The binder covers a surface built from short strands and neighboring cysteine-bearing loops on a CpXC domain-containing protein from Bacteroidia. Every structure and binding outcome described here came from a computer prediction, not from an experiment.

Target sequence: MRKLLCPQCKVPTLYVKNAQGERRSVYVTDDYRVVPRNEGESLEGFDLDTVYCMGCSWSGSPRRLVLR

Starting nanobody: QVQLQESGGGTVQPGGSLKLSCSAAPERSITIINMGWFRQAPGQEREFVAGIFWDNGFTYYADSVKGRFTISRDNAMNAVYLQMNSVKAEDTAVYYCAAGTEGYVGGILIFERYWGQGTQVTVSS

Residues are numbered sequentially along each chain, not by an antibody scheme. All replacements were in the nanobody, and each mutant was built from and compared with the reference, the best design up to that point.

The first mutant carried Tyr60Phe in CDR2. The starting nanobody had no reliable placement on the target, so Tyr60 had no known partners. Predicted binding was weaker. The mutant was just as unsettled, leaving no contacts to explain why.

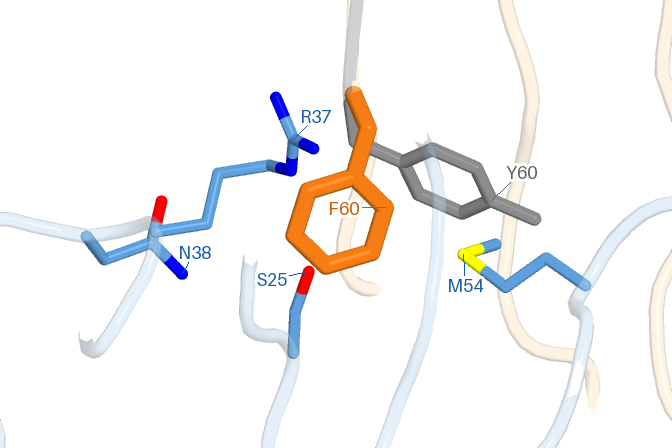
Tyr60Phe with target Ser25, Arg37, Asn38 and Met54, the old binder overlaid on the new pose (old side chain gray, new orange, target blue). Throughout, dashed lines are the polar contacts of just the one model drawn; the text follows the consensus of the predictions, so the two can differ.

Ile33Phe + Gly103Ser altered CDR1 and CDR3, again at positions without defined contacts. This mutant was expected to be a weaker binder. It also failed to settle, and neither replacement could be singled out.

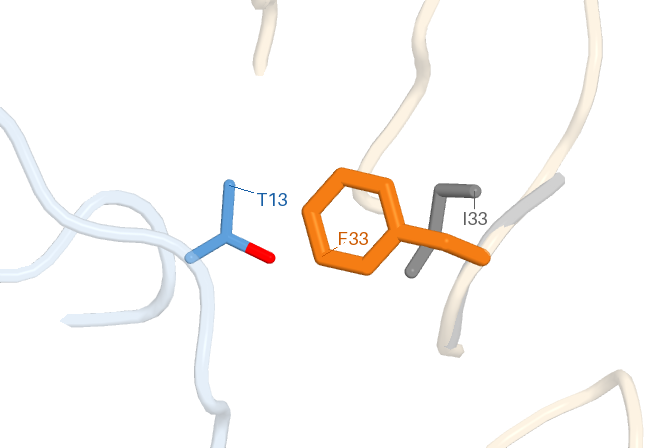
Ile33Phe with target Thr13, the old binder overlaid on the new pose.

Ile33Phe + Glu102Trp combined the same CDR1 replacement with a different one in CDR3, where Glu102 had no assignable partner. The pair was predicted to improve binding and became the reference. A defined pose emerged, with both new rings against target Met54. Aromatic rings suit methionine's flexible, nonpolar side chain, so they may have anchored the nanobody together.

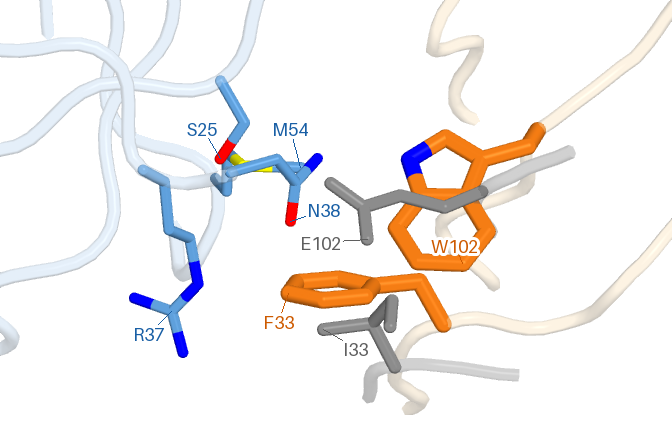
Glu102Trp + Ile33Phe with target Ser25, Arg37, Asn38 and Met54.

Phe111Gly removed a CDR3 ring that lay against target Tyr15 and Met54, from a residue that also made a backbone hydrogen bond with target Arg23. The mutant was predicted to bind much more weakly and was dropped. It had no dependable pose, probably because glycine left a hydrophobic gap and loosened the loop.

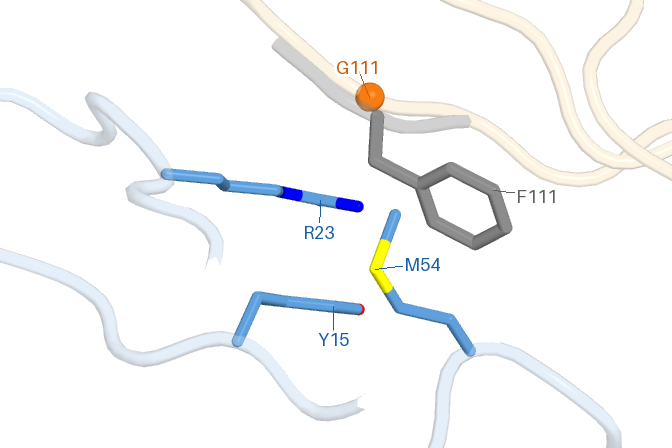
Phe111Gly overlaid on the earlier pose, with target Tyr15, Arg23 and Met54.

Leu109Trp + Ile110Met changed adjacent CDR3 residues. Leu109 had grazed target Glu22 and Arg23, while Ile110 rested on Arg23. Predicted binding was stronger, and both replacements were carried forward. Trp109 formed a main-chain hydrogen bond with Arg23's backbone, although Met110 only brushed target Gly21 and Arg23. Elsewhere, Phe33 gained target Thr13 and Trp102 gained Arg23, suggesting that the pair seated the nanobody better against the strand.

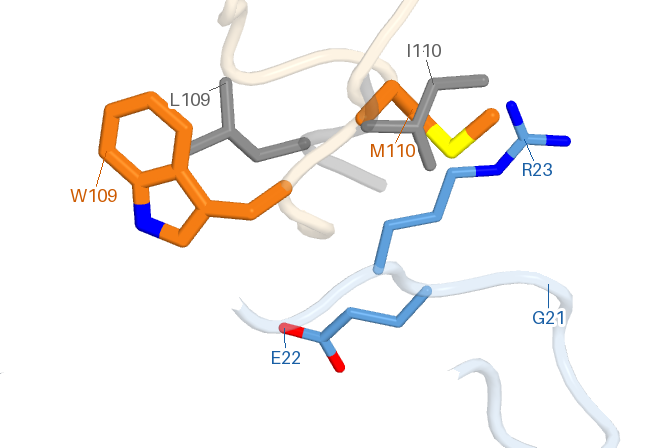
Ile110Met + Leu109Trp with target Gly21, Glu22 and Arg23.

Phe33Trp + Ile108Tyr enlarged two side chains: Phe33, which touched target Thr13 and Met54, and Ile108 in CDR3, which touched target Glu22. The result was a far poorer predicted binder, so the reference stayed. Tyr108 kept Glu22 and Trp33 kept Met54, but the Thr13 contact disappeared. Either larger ring may have fitted badly.

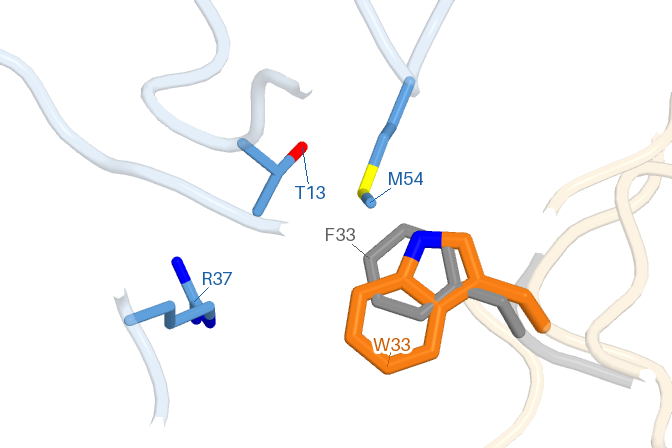
Phe33Trp with target Thr13, Arg37 and Met54.

Phe111Met put a flexible hydrophobic chain in place of the ring that now contacted target Tyr15, Arg23 and Met54. It was predicted to impair binding severely and was not kept. No reliable pose remained, which suggests that this site needed a ring's flat shape as well as nonpolar character.

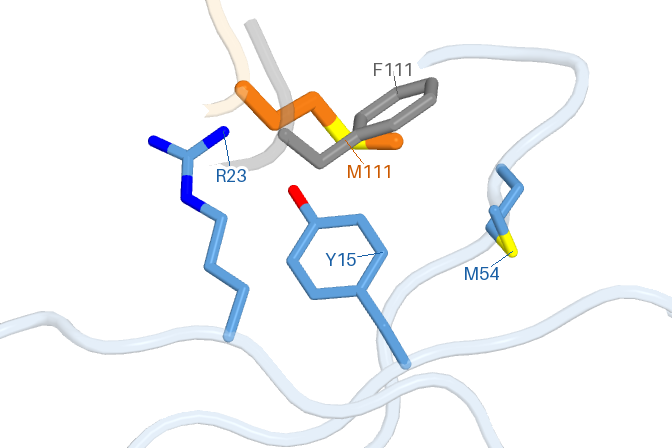
Phe111Met with target Tyr15, Arg23 and Met54.

Phe33Tyr + Ile108Asp added a hydroxyl to the ring on target Thr13 and Met54, and introduced a negative charge where isoleucine had met target Glu22. This mutant was expected to be a much weaker binder and was set aside. Its placement became uncertain. Repulsion between Asp108 and Glu22, or a poorly accommodated hydroxyl, could have been responsible.

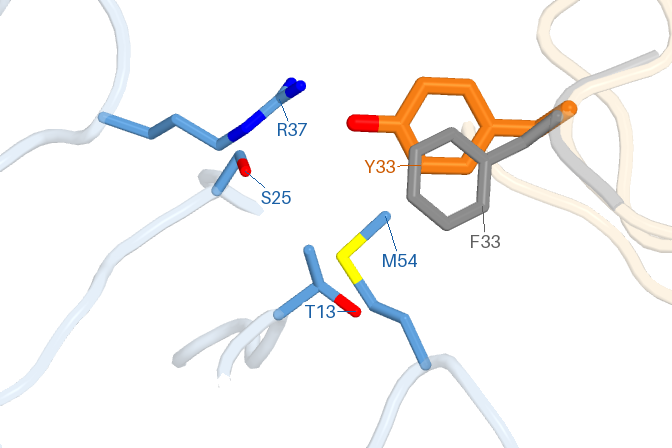
Phe33Tyr overlaid on the earlier pose, with target Thr13, Ser25, Arg37 and Met54.

Gly103Ser was then tried alone, at a CDR3 position with no consistent target contact. The mutant was predicted to bind more weakly, and glycine stayed. Serine found no steady partner either, so contacts did not explain the loss. Glycine may allow a backbone shape that the loop needs.

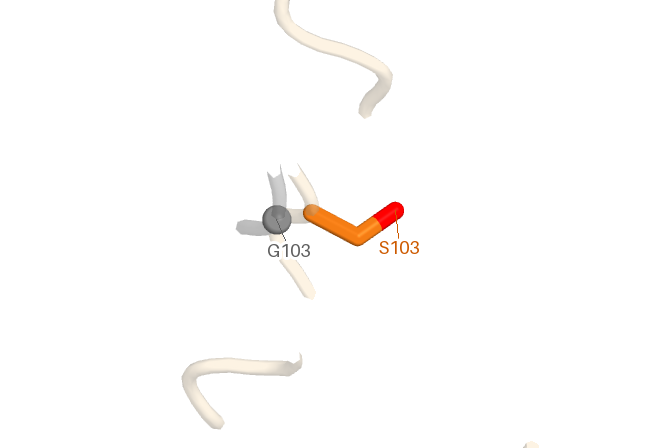
Gly103Ser, with no target residue near enough to be drawn.

Arg113Ser shortened a CDR3 residue that hydrogen-bonded to the backbone of target Met54 and Cys56. Predicted binding was far weaker, and arginine was retained. The mutant could not be placed reliably. Serine was probably too short to reach backbone carbonyls that arginine's long, donor-rich side chain could serve.

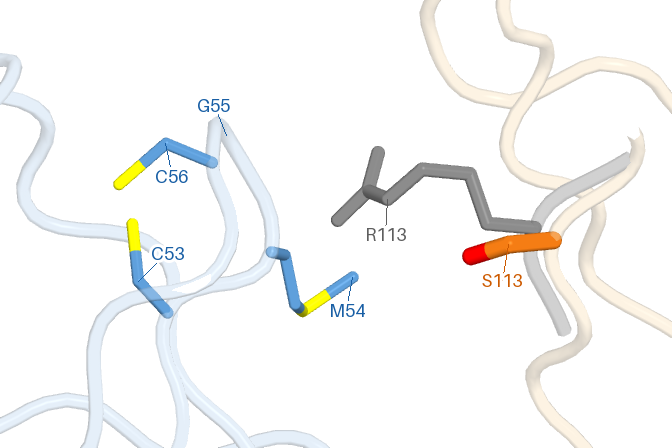
Arg113Ser overlaid on the earlier pose, with target Cys53, Met54, Gly55 and Cys56.

Tyr60Phe + Phe111Gln took the hydroxyl from a ring lying on target Cys9, Val11 and Gly55, and put a polar amide in place of the ring on target Tyr15, Arg23 and Met54. The combination was predicted to impair binding greatly and was discarded. It had no settled pose. Losing Phe111 could have sufficed, given the earlier mutants, although Tyr60Phe may have contributed.

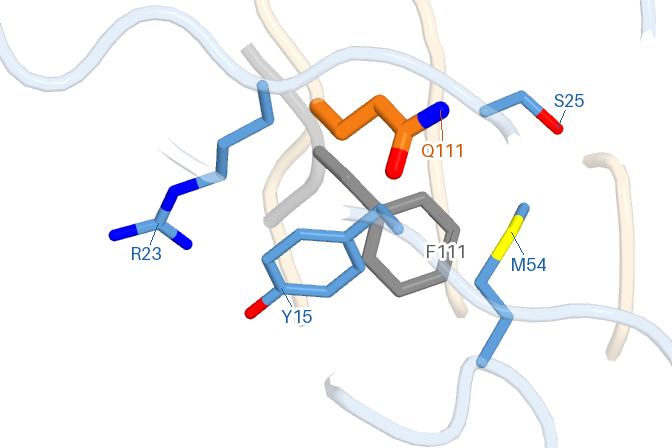
Phe111Gln overlaid on the earlier pose, with target Tyr15, Arg23, Ser25 and Met54.

Ile30Ser made a CDR1 position small and polar where isoleucine had no lasting target contact. The mutant was predicted to bind more tightly and became the reference. Ser30 made no steady contact either, but Ile108 now reached target Gly21. The benefit was presumably indirect, perhaps a shift in how the loops sat.

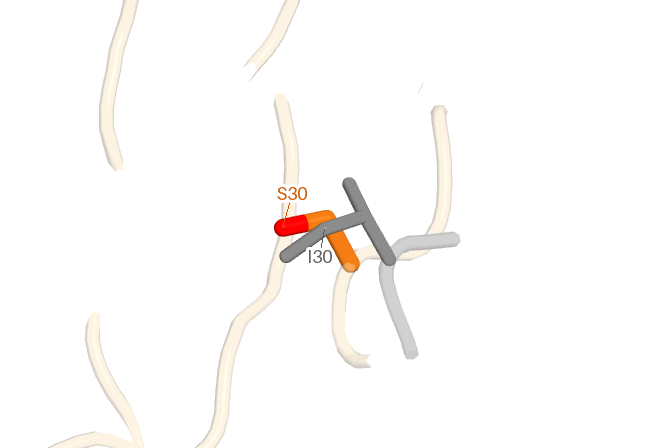
Ile30Ser, with no target residue within drawing range.

Phe33Ile + Trp109Leu restored two starting residues. Phe33 had covered target Thr13 and Met54, and Trp109 had bonded to target Arg23 backbone to backbone. This was a poorer predicted binder, and the reference was unchanged. Leu109 kept the hydrogen bond, which therefore did not require tryptophan. Ile33, however, lost Thr13 and only skimmed Met54, while Ile108 lost target Gly21. Thinner packing was a plausible cause, though the two replacements could not be separated.

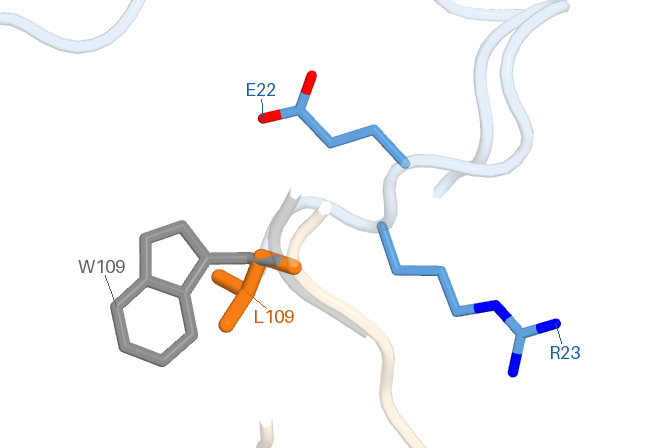
Trp109Leu with target Glu22 and Arg23.

Tyr60Val + Glu112Asp shortened both the residue on target Cys9, Val11 and Gly55 and a CDR3 glutamate that lightly touched target Arg23. The mutant was predicted to bind far more weakly and was not adopted. No trustworthy pose survived. Valine probably could not cover the same surface as tyrosine, but Asp112 may also have played a part.

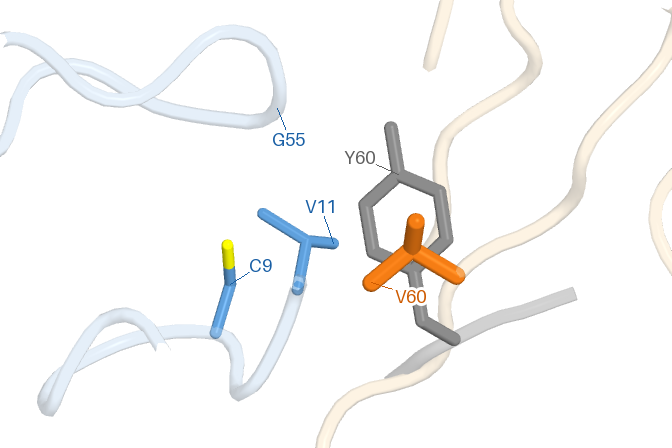
Tyr60Val with target Cys9, Val11 and Gly55.

Phe33Leu exchanged the ring on target Thr13 and Met54 for a branched aliphatic chain. Predicted binding was much weaker, so phenylalanine stayed. Leu33 held on to Met54 but missed Thr13, as tryptophan and isoleucine had. Phenylalanine apparently had the shape to span both.

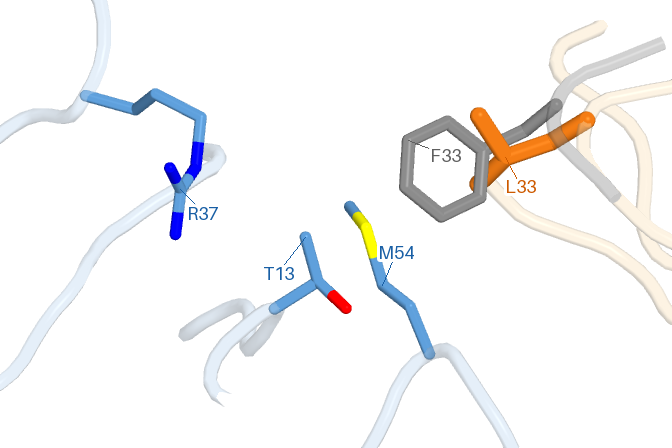
Phe33Leu with target Thr13, Arg37 and Met54.

Ile108Leu + Phe111Leu placed leucine at the position touching target Gly21 and Glu22 and at the one touching target Tyr15, Arg23 and Met54. This mutant was expected to be a far weaker binder and was rejected. Its pose was undefined, as in every mutant lacking Phe111, so the effect of Leu108 remained unknown.

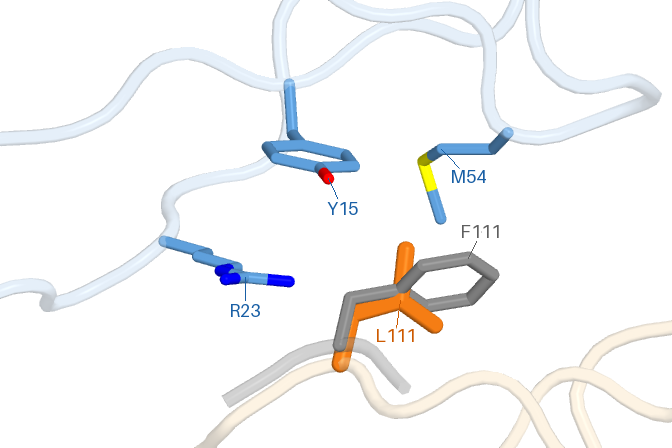
Phe111Leu overlaid on the earlier pose, with target Tyr15, Arg23 and Met54.

The best design overall carried Ile30Ser + Ile33Phe + Glu102Trp + Leu109Trp + Ile110Met. It was predicted to bind much more tightly than the starting nanobody, although its modelled interface was only moderately certain.

Final nanobody: QVQLQESGGGTVQPGGSLKLSCSAAPERSSTIFNMGWFRQAPGQEREFVAGIFWDNGFTYYADSVKGRFTISRDNAMNAVYLQMNSVKAEDTAVYYCAAGTWGYVGGIWMFERYWGQGTQVTVSS

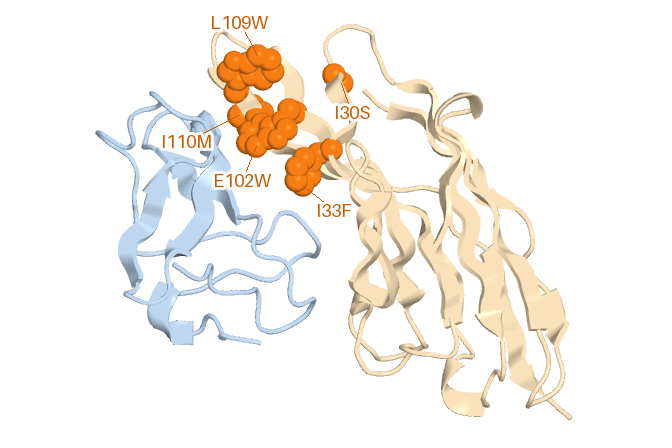
The final complex, with the target pale blue, the nanobody pale orange and the changed side chains as orange spheres.

For this target, the predictions favor aromatic side chains gathered around its Met54. Nanobody Phe33 bridged it to target Thr13, Phe111 to target Tyr15 and Arg23, and Trp102 to the strand from Arg23 to Ser25. They also favor backbone pairing between position 109 and target Arg23, Ile108 against target Gly21 and Glu22, and a long hydrogen-bond donor, Arg113, at the backbone of target Met54 and Cys56.

Nanobody Tyr60 covered target Cys9, Val11 and Gly55. The nanobody's Phe38, Phe48 and Phe53 added packing nearby, its Asn34 bonded to the backbone of target Met54, and its Asp63 formed a salt bridge with target Lys10, but none of these five was varied. Away from direct contact, the predictions favor Ser30 and Gly103. They argue against removing the ring at 111, shortening Arg113 or replacing Phe33, even with another hydrophobic residue, and more tentatively against changing Tyr60 or Ile108.